Interviewer: The target is a putative pterin-4-alpha-carbinolamine dehydratase from unclassified Limnohabitans: MSNDLLSTDQVEDCLKNLHQWTCNFSDLYISKVWRFESYQTAIAMLVKVSELADRQNHHPEITSSYTQVRIKLWTHDAQGLTRKDFELAKAIDQLVEQEFLPTK

The starting binder is a nanobody, numbered sequentially along its chain: EVQLVESGGGLVQPGGSLRLSCTTSTSLFSIDSMGWYRQAPGKQRELVASISRGGKTHYADSMKGRFTISRDNARNTVFLEMNNLTTEDTAVYYCNAYREIPFDPDPHYWGQGTQVTVSS

A model of the two together, with the target as the first chain:
Amino acid sequence: MSNDLLSTDQVEDCLKNLHQWTCNFSDLYISKVWRFESYQTAIAMLVKVSELADRQNHHPEITSSYTQVRIKLWTHDAQGLTRKDFELAKAIDQLVEQEFLPTK
Amino acid sequence: EVQLVESGGGLVQPGGSLRLSCTTSTSLFSIDSMGWYRQAPGKQRELVASISRGGKTHYADSMKGRFTISRDNARNTVFLEMNNLTTEDTAVYYCNAYREIPFDPDPHYWGQGTQVTVSS
């Protein structure tokens, strides 16, 4: 049941538990941007995110350019947002907070 | 930069209707999603309705059937038609544009808001 499409109210409730993630409610995805101190730090973060994604069997859209990373999450099979998107988003935030120091 | 100007708010009796308008400074085709949010005193801002570039709409659960979002691409304007209003709909209503550009951490753009007051 974690793959069930969330209602608009459920999405808003889930967003309250995340930090600085934004939502496109029309196209039904969430996204966040980070800027790191170096290219190597950004790449190291992406490697760790890939490990999280594999463990959760849920994979984001990643865009990177030099020190900047954007991650977008949605669930293709549901054509929108599910609990899996928010679980991975929370894990990514925790990973970055614990292991990486993004620039302000 | 996307600038948004709301209009159409005001005082209305319970059961009444209002039509809000929001005009953008840029083409609606350059904006991924337009929307309306509201904030009642002492509460967090909440989504009311959104409409994509292609016209796909979404509504907060409590607004379904009473509110209609629409867009006029030629006039760069988005509308919110509000019907069967109750005192619970009293809030400041904000127009929102969601425009994602590469690596911008805050893709939301907000108007100044327009007050809607539902009271007898």
């Amino acid at each position: 049941m974690s793959n069930d499409l969330l209602s608009t109210d459920q999405v808003e409730d889930c967003l309250k538990n995340l930090h600085q993630w934004t939502c496109n409610f029309s196209d039904l995805y969430i996204s966040k941007v980070w800027r790191f101190e170096s290219y190597q730090t950004a790449i190291a973060m992406l490697v760790k995110v890939s490990e999280l994604a594999d463990r959760q069997n849920h994979h984001p859209e990643i865009t990177s350019s030099y020190t900047q990373v954007r991650i977008k999450l949605w669930t293709h099979d549901a054509q929108g947002l599910t609990r899996k998107d928010f679980e991975l988003a929370k894990a990514i935030d925790q990973l970055v907070e614990q292991e990486f120091l993004p620039t302000k | 930069e996307v600038q948004l100007v709301e209009s159409g708010g005001g005082l209305v009796q319970p059961g009444g209707s209002l039509r809000l308008s929001c005009t953008t400074s840029t083409s609606l085709f350059s904006i991924d999603s337009m929307g309306w949010y509201r904030q009642a005193p002492g509460k967090q801002r909440e989504l009311v309705a959104s409409i994509s570039r292609g016209g796909k709409t979404h509504y907060a659960d409590s607004m379904k059937g009473r509110f209609t979002i629409s867009r006029d691409n030629a006039r760069n304007t988005v509308f919110l038609e509000m019907n069967n209003l109750t005192t619970e709909d009293t809030a400041v209503y904000y127009c929102n544009a969601y425009r994602e550009i590469p690596f911008d951490p805050d893709p939301h753009y907000w108007g100044q808001g327009t007050q809607v007051t539902v009271s007898s």

All structures and binding effects here are computed, not measured.

Round one is F103G+D104G, in the binder's CDR3. F103 rests against target V33, T63 to S65 and Q68 to R70, while D104 grazes V33. Does the variant bind less or more avidly?

Designer: More avidly, by prediction, so it becomes the reference, the design we build on. The backbones of binder G103 and I101 now hydrogen-bond to target Q68 and R70, respectively. Glycines may let the loop settle closer, though this round cannot separate the two mutations.

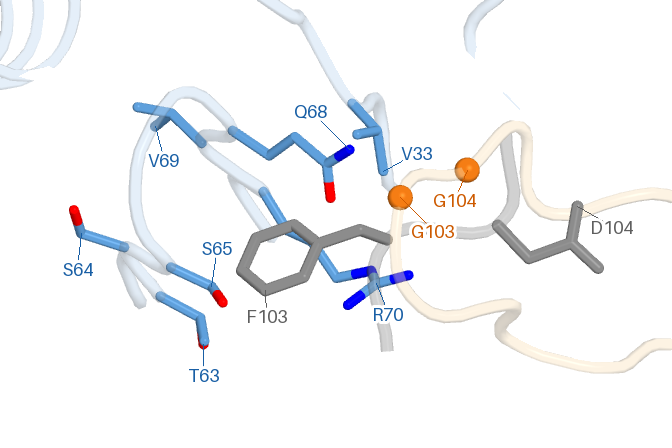
F103G+D104G near target V33, Q68 and R70, with old side chains gray, new ones orange and target residues blue. The close-ups each come from a single predicted structure, whose polar contacts are dashed; the text goes by what most predictions agree on, which may be fewer bonds.

Interviewer: In CDR3, H108 hydrogen-bonds to the backbone of target C23. Does H108V favour or disfavour binding?

Designer: It strongly disfavours predicted binding. No reliable pose emerges, perhaps because valine's side chain cannot make that bond.

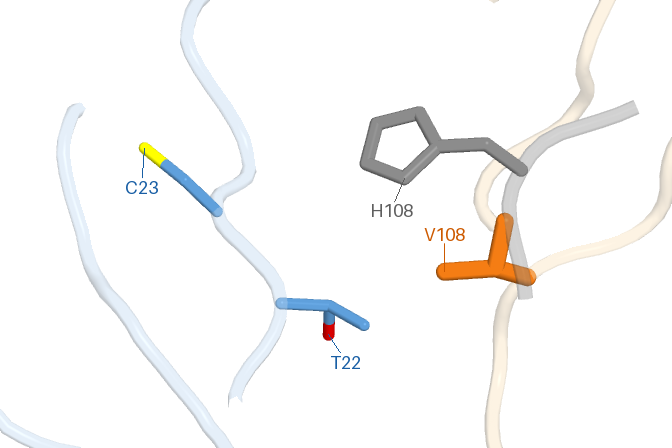
H108V beside target T22 and C23.

Interviewer: The backbone of S52, in CDR2, hydrogen-bonds to target S26. Would the nanobody bind better or worse after S52T?

Designer: Far worse, the prediction says, with no convincing placement. Threonine's extra methyl may crowd a close approach.

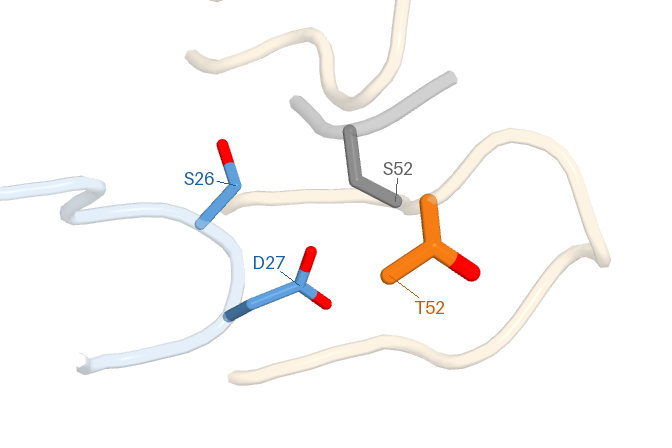
S52T beside target S26 and D27.

Interviewer: H58, also in CDR2, hydrogen-bonds to target T8 and lies against F25 and L28. Does H58R strengthen binding?

Designer: Yes, predicted binding strengthens, and H58R joins the reference. Arginine hydrogen-bonds to the backbones of target D27 and Q79, probably helped by its reach. The pose shifts: binder S33 trades target S26 for N24, while binder G35 and Y37 gain bonds to target S26 and F25, respectively.

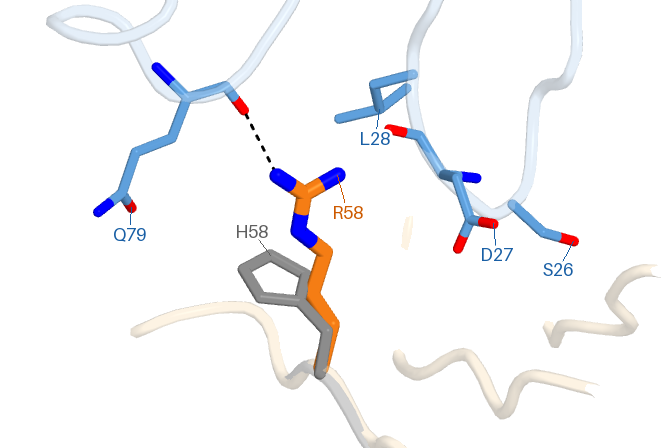
H58R near target D27, L28 and Q79, with the old binder laid onto the new pose.

Interviewer: M34, in CDR1, only brushes target S26. Does the M34Q variant bind less or more avidly than the reference?

Designer: Less avidly, as modelled. Glutamine also just brushes S26, but the new bonds from binder S33, G35 and Y37 disappear. This position usually faces the nanobody's core, where a polar group may unsettle its neighbours.

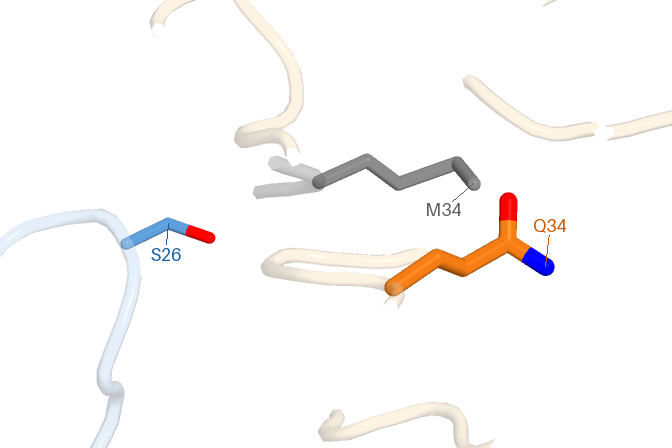
M34Q beside target S26.

Interviewer: G104, in CDR3, grazes target V33. Does restoring aspartate with G104D favour or disfavour binding?

Designer: It heavily disfavours computed binding. Aspartate finds no lasting partner, the pose moves, and those same bonds are lost. This suggests that glycine here matters in its own right, perhaps for the loop's shape.

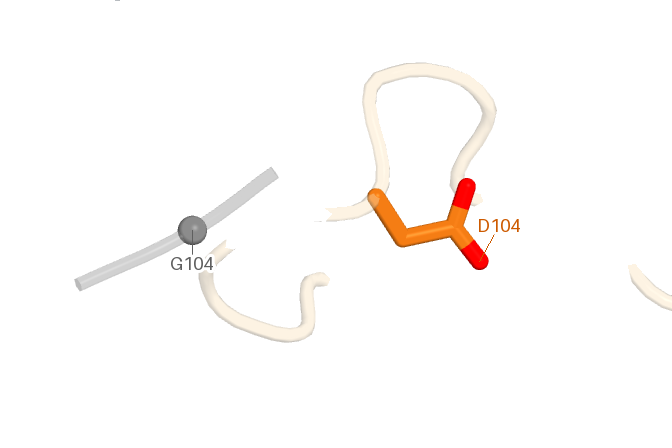
G104D, with the old binder laid onto the new pose and no target residue near enough to draw.

Interviewer: S50, in CDR2, sits against target S26 and hydrogen-bonds to its backbone. Would binding be better or worse after S50D?

Designer: Much worse, by prediction, and no dependable pose forms. A carboxylate is probably hard to bury where a small hydroxyl fits.

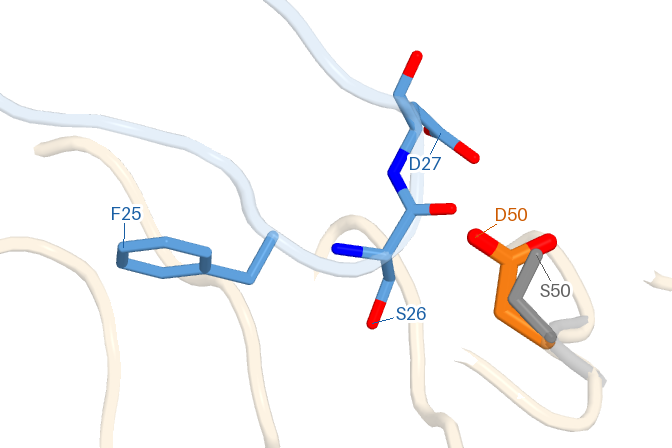
S50D near target F25, S26 and D27, with the variant laid onto the earlier design's pose.

Interviewer: I101, in CDR3, hydrogen-bonds through its backbone to target R70. Does I101V strengthen binding?

Designer: No, predicted binding stays about the same, so the reference keeps isoleucine. Valine makes the same backbone bond, which presumably has little need of the missing carbon.

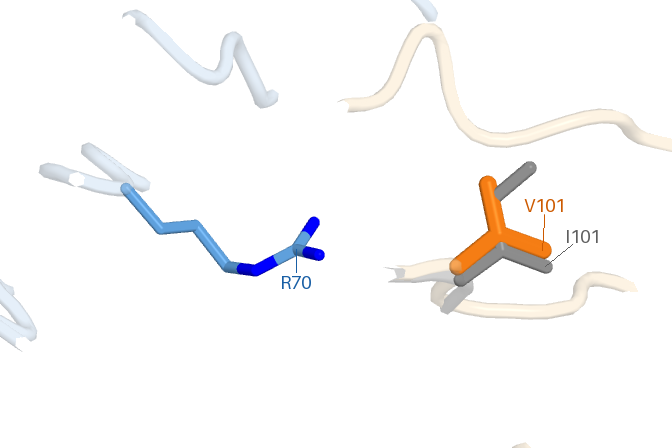
I101V beside target R70.

Interviewer: Back to binder G104 and its light touch on target V33. Does the G104R variant bind less or more avidly?

Designer: Less avidly, in the prediction. Arginine merely skims target R70, the pose shifts, and binder Y37 loses its hold on target F25. With both charges faring poorly here, glycine's small size or flexibility seems to be what counts.

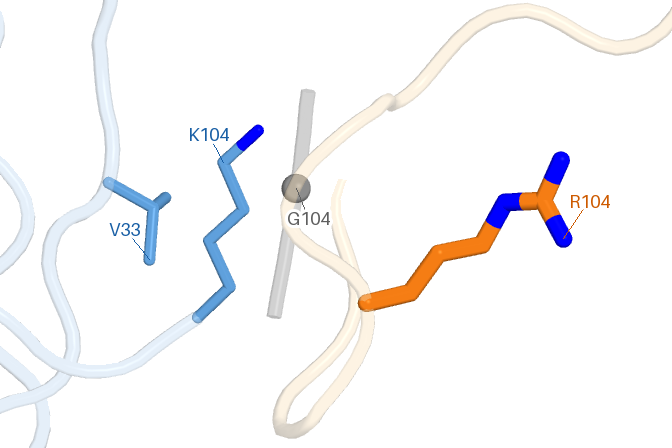
Binder G104R with the target's V33 and K104.

Interviewer: Y98, in CDR3, hydrogen-bonds to target T22 and leans on C23, N24 and Y29. Does Y98N favour or disfavour binding?

Designer: It greatly favours predicted binding and enters the reference. Asparagine hydrogen-bonds to target N24, S26 and the backbone of F25. Binder N96 also settles against F25, and binder H108 bonds to the backbone of target C23. A compact amide that both donates and accepts hydrogen bonds seems to suit this stretch better than a bulky ring.

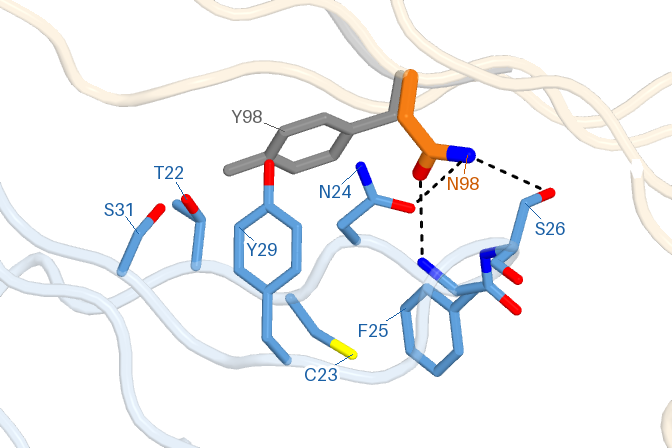
Y98N beside target T22 to S26, Y29 and S31.

Interviewer: P102, in CDR3, has only glancing contact with target Q68 and R70. Would binding be better or worse after P102G?

Designer: Far worse, as computed, with no trustworthy pose. Those faint contacts don't explain it, but proline's rigidity may hold the loop in shape.

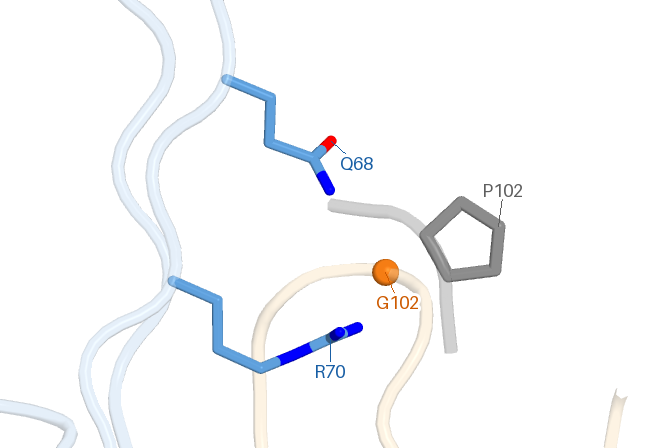
P102G near target Q68 and R70.

Interviewer: D32, in CDR1, hardly reaches target D27. Does D32E strengthen binding?

Designer: No, expected binding is similar, and the reference stands. Glutamate only brushes target N24 and D27, so neither acid seems to contribute much.

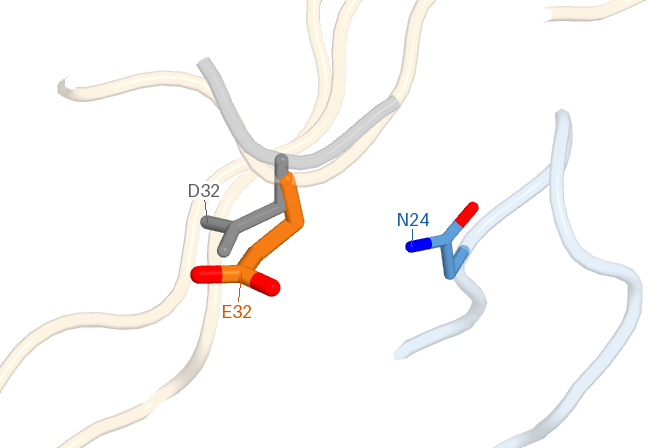
D32E near target N24.

Interviewer: D106, in CDR3, forms a salt bridge with target R70 and hydrogen-bonds to target S31 and, through its own backbone, T22. Does the D106E variant bind less or more avidly?

Designer: Far less avidly, by prediction, and its placement becomes uncertain. The charge is unchanged, so the extra length probably spoils the geometry of those bonds.

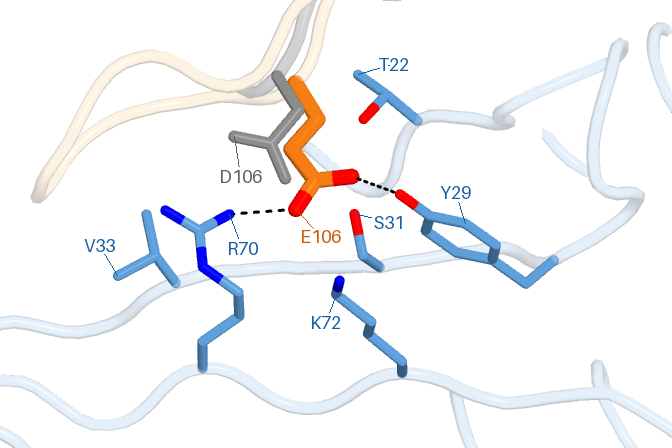
D106E among target T22, S31, R70 and their neighbours.

Interviewer: Binder S50 still nestles against target S26 and bonds to its backbone. With Y98N now present, does S50D favour or disfavour binding?

Designer: Again it strongly disfavours modelled binding, leaving no credible pose. The new bonds nearby apparently cannot compensate for aspartate here.

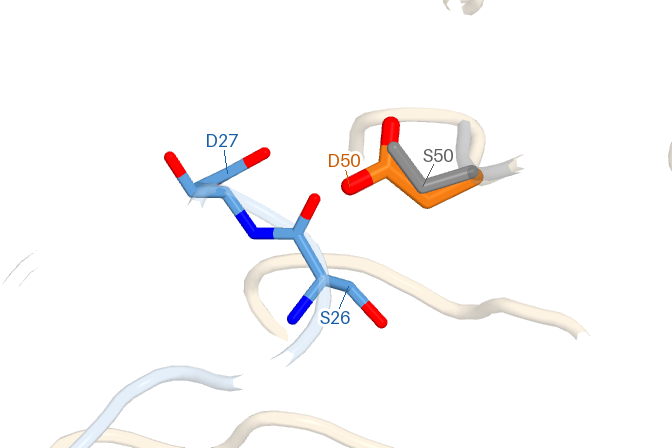
S50D near target S26 and D27, with the variant laid onto the earlier design's pose.

Interviewer: S33, in CDR1, hydrogen-bonds to target N24. Would the nanobody bind better or worse after S33Y?

Designer: Much worse, according to the prediction, with no clear way of docking. Tyrosine keeps a hydroxyl, but its ring is probably too large for the space.

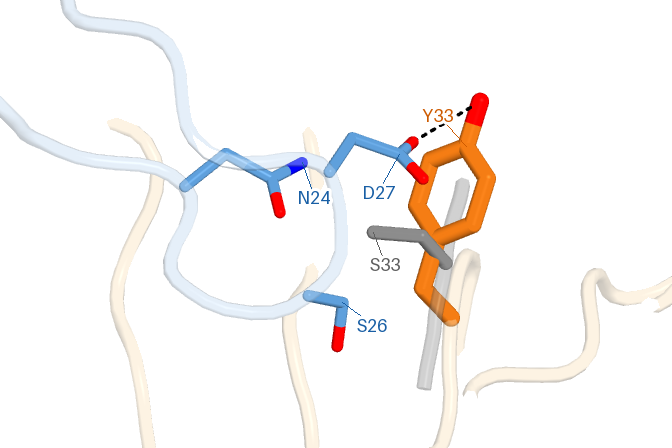
S33Y near target N24, S26 and D27.

Interviewer: Binder N98 hydrogen-bonds to target N24, S26 and the backbone of F25. Does N98L strengthen binding?

Designer: No, predicted binding gets far weaker. Leucine still touches N24 but makes none of those bonds, and the pose shifts. Since the two side chains are roughly alike in shape, asparagine's advantage likely comes from its polar amide as well as its size.

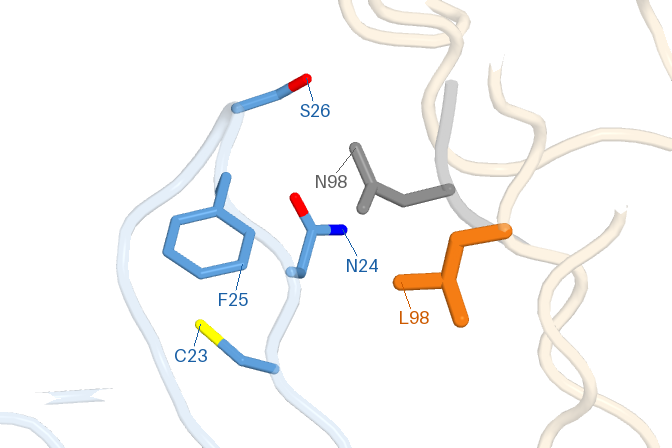
N98L beside target C23, N24, F25 and S26.

Interviewer: Which design comes out best overall?

Designer: The one carrying H58R+Y98N+F103G+D104G, which has a confidently modelled interface and is predicted to bind far better than the starting nanobody: EVQLVESGGGLVQPGGSLRLSCTTSTSLFSIDSMGWYRQAPGKQRELVASISRGGKTRYADSMKGRFTISRDNARNTVFLEMNNLTTEDTAVYYCNANREIPGGPDPHYWGQGTQVTVSS

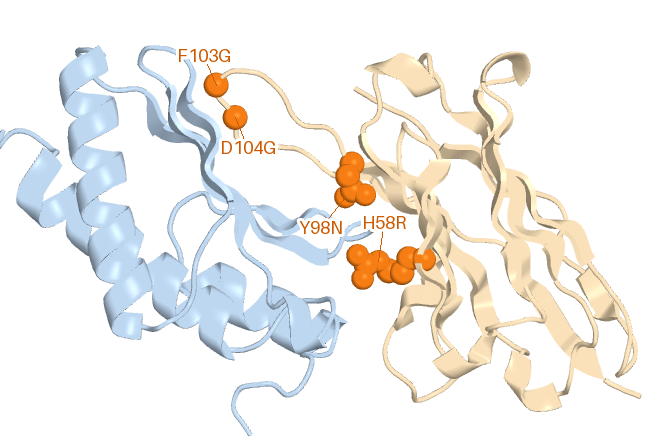
The whole final complex, with the target pale blue, the binder pale orange and side chains that differ from the start as orange spheres.

Interviewer: What does this target want from a binder?

Designer: The predictions favour small, neutral polar side chains facing target N24 to S26, supplied by binder S33, S50, N96 and N98. The rings of binder Y37, H108 and W110 gather around target F25, and the long R58 reaches the target backbone at D27 and Q79. Binder E100 and D106 supply acids for target R70, with E100 also pairing with K72.

They also favour a CDR3 that combines rigid P102 with flexible G103 and G104, presenting its backbone to target Q68 and R70. Conservative changes at binder positions 32 and 101 make little predicted difference.

On the binder, the predictions argue against added bulk at 33 or 52, glutamine at 34, aspartate at 50, leucine at 98, glycine at 102, either charge at 104, a longer acid at 106 and valine at 108.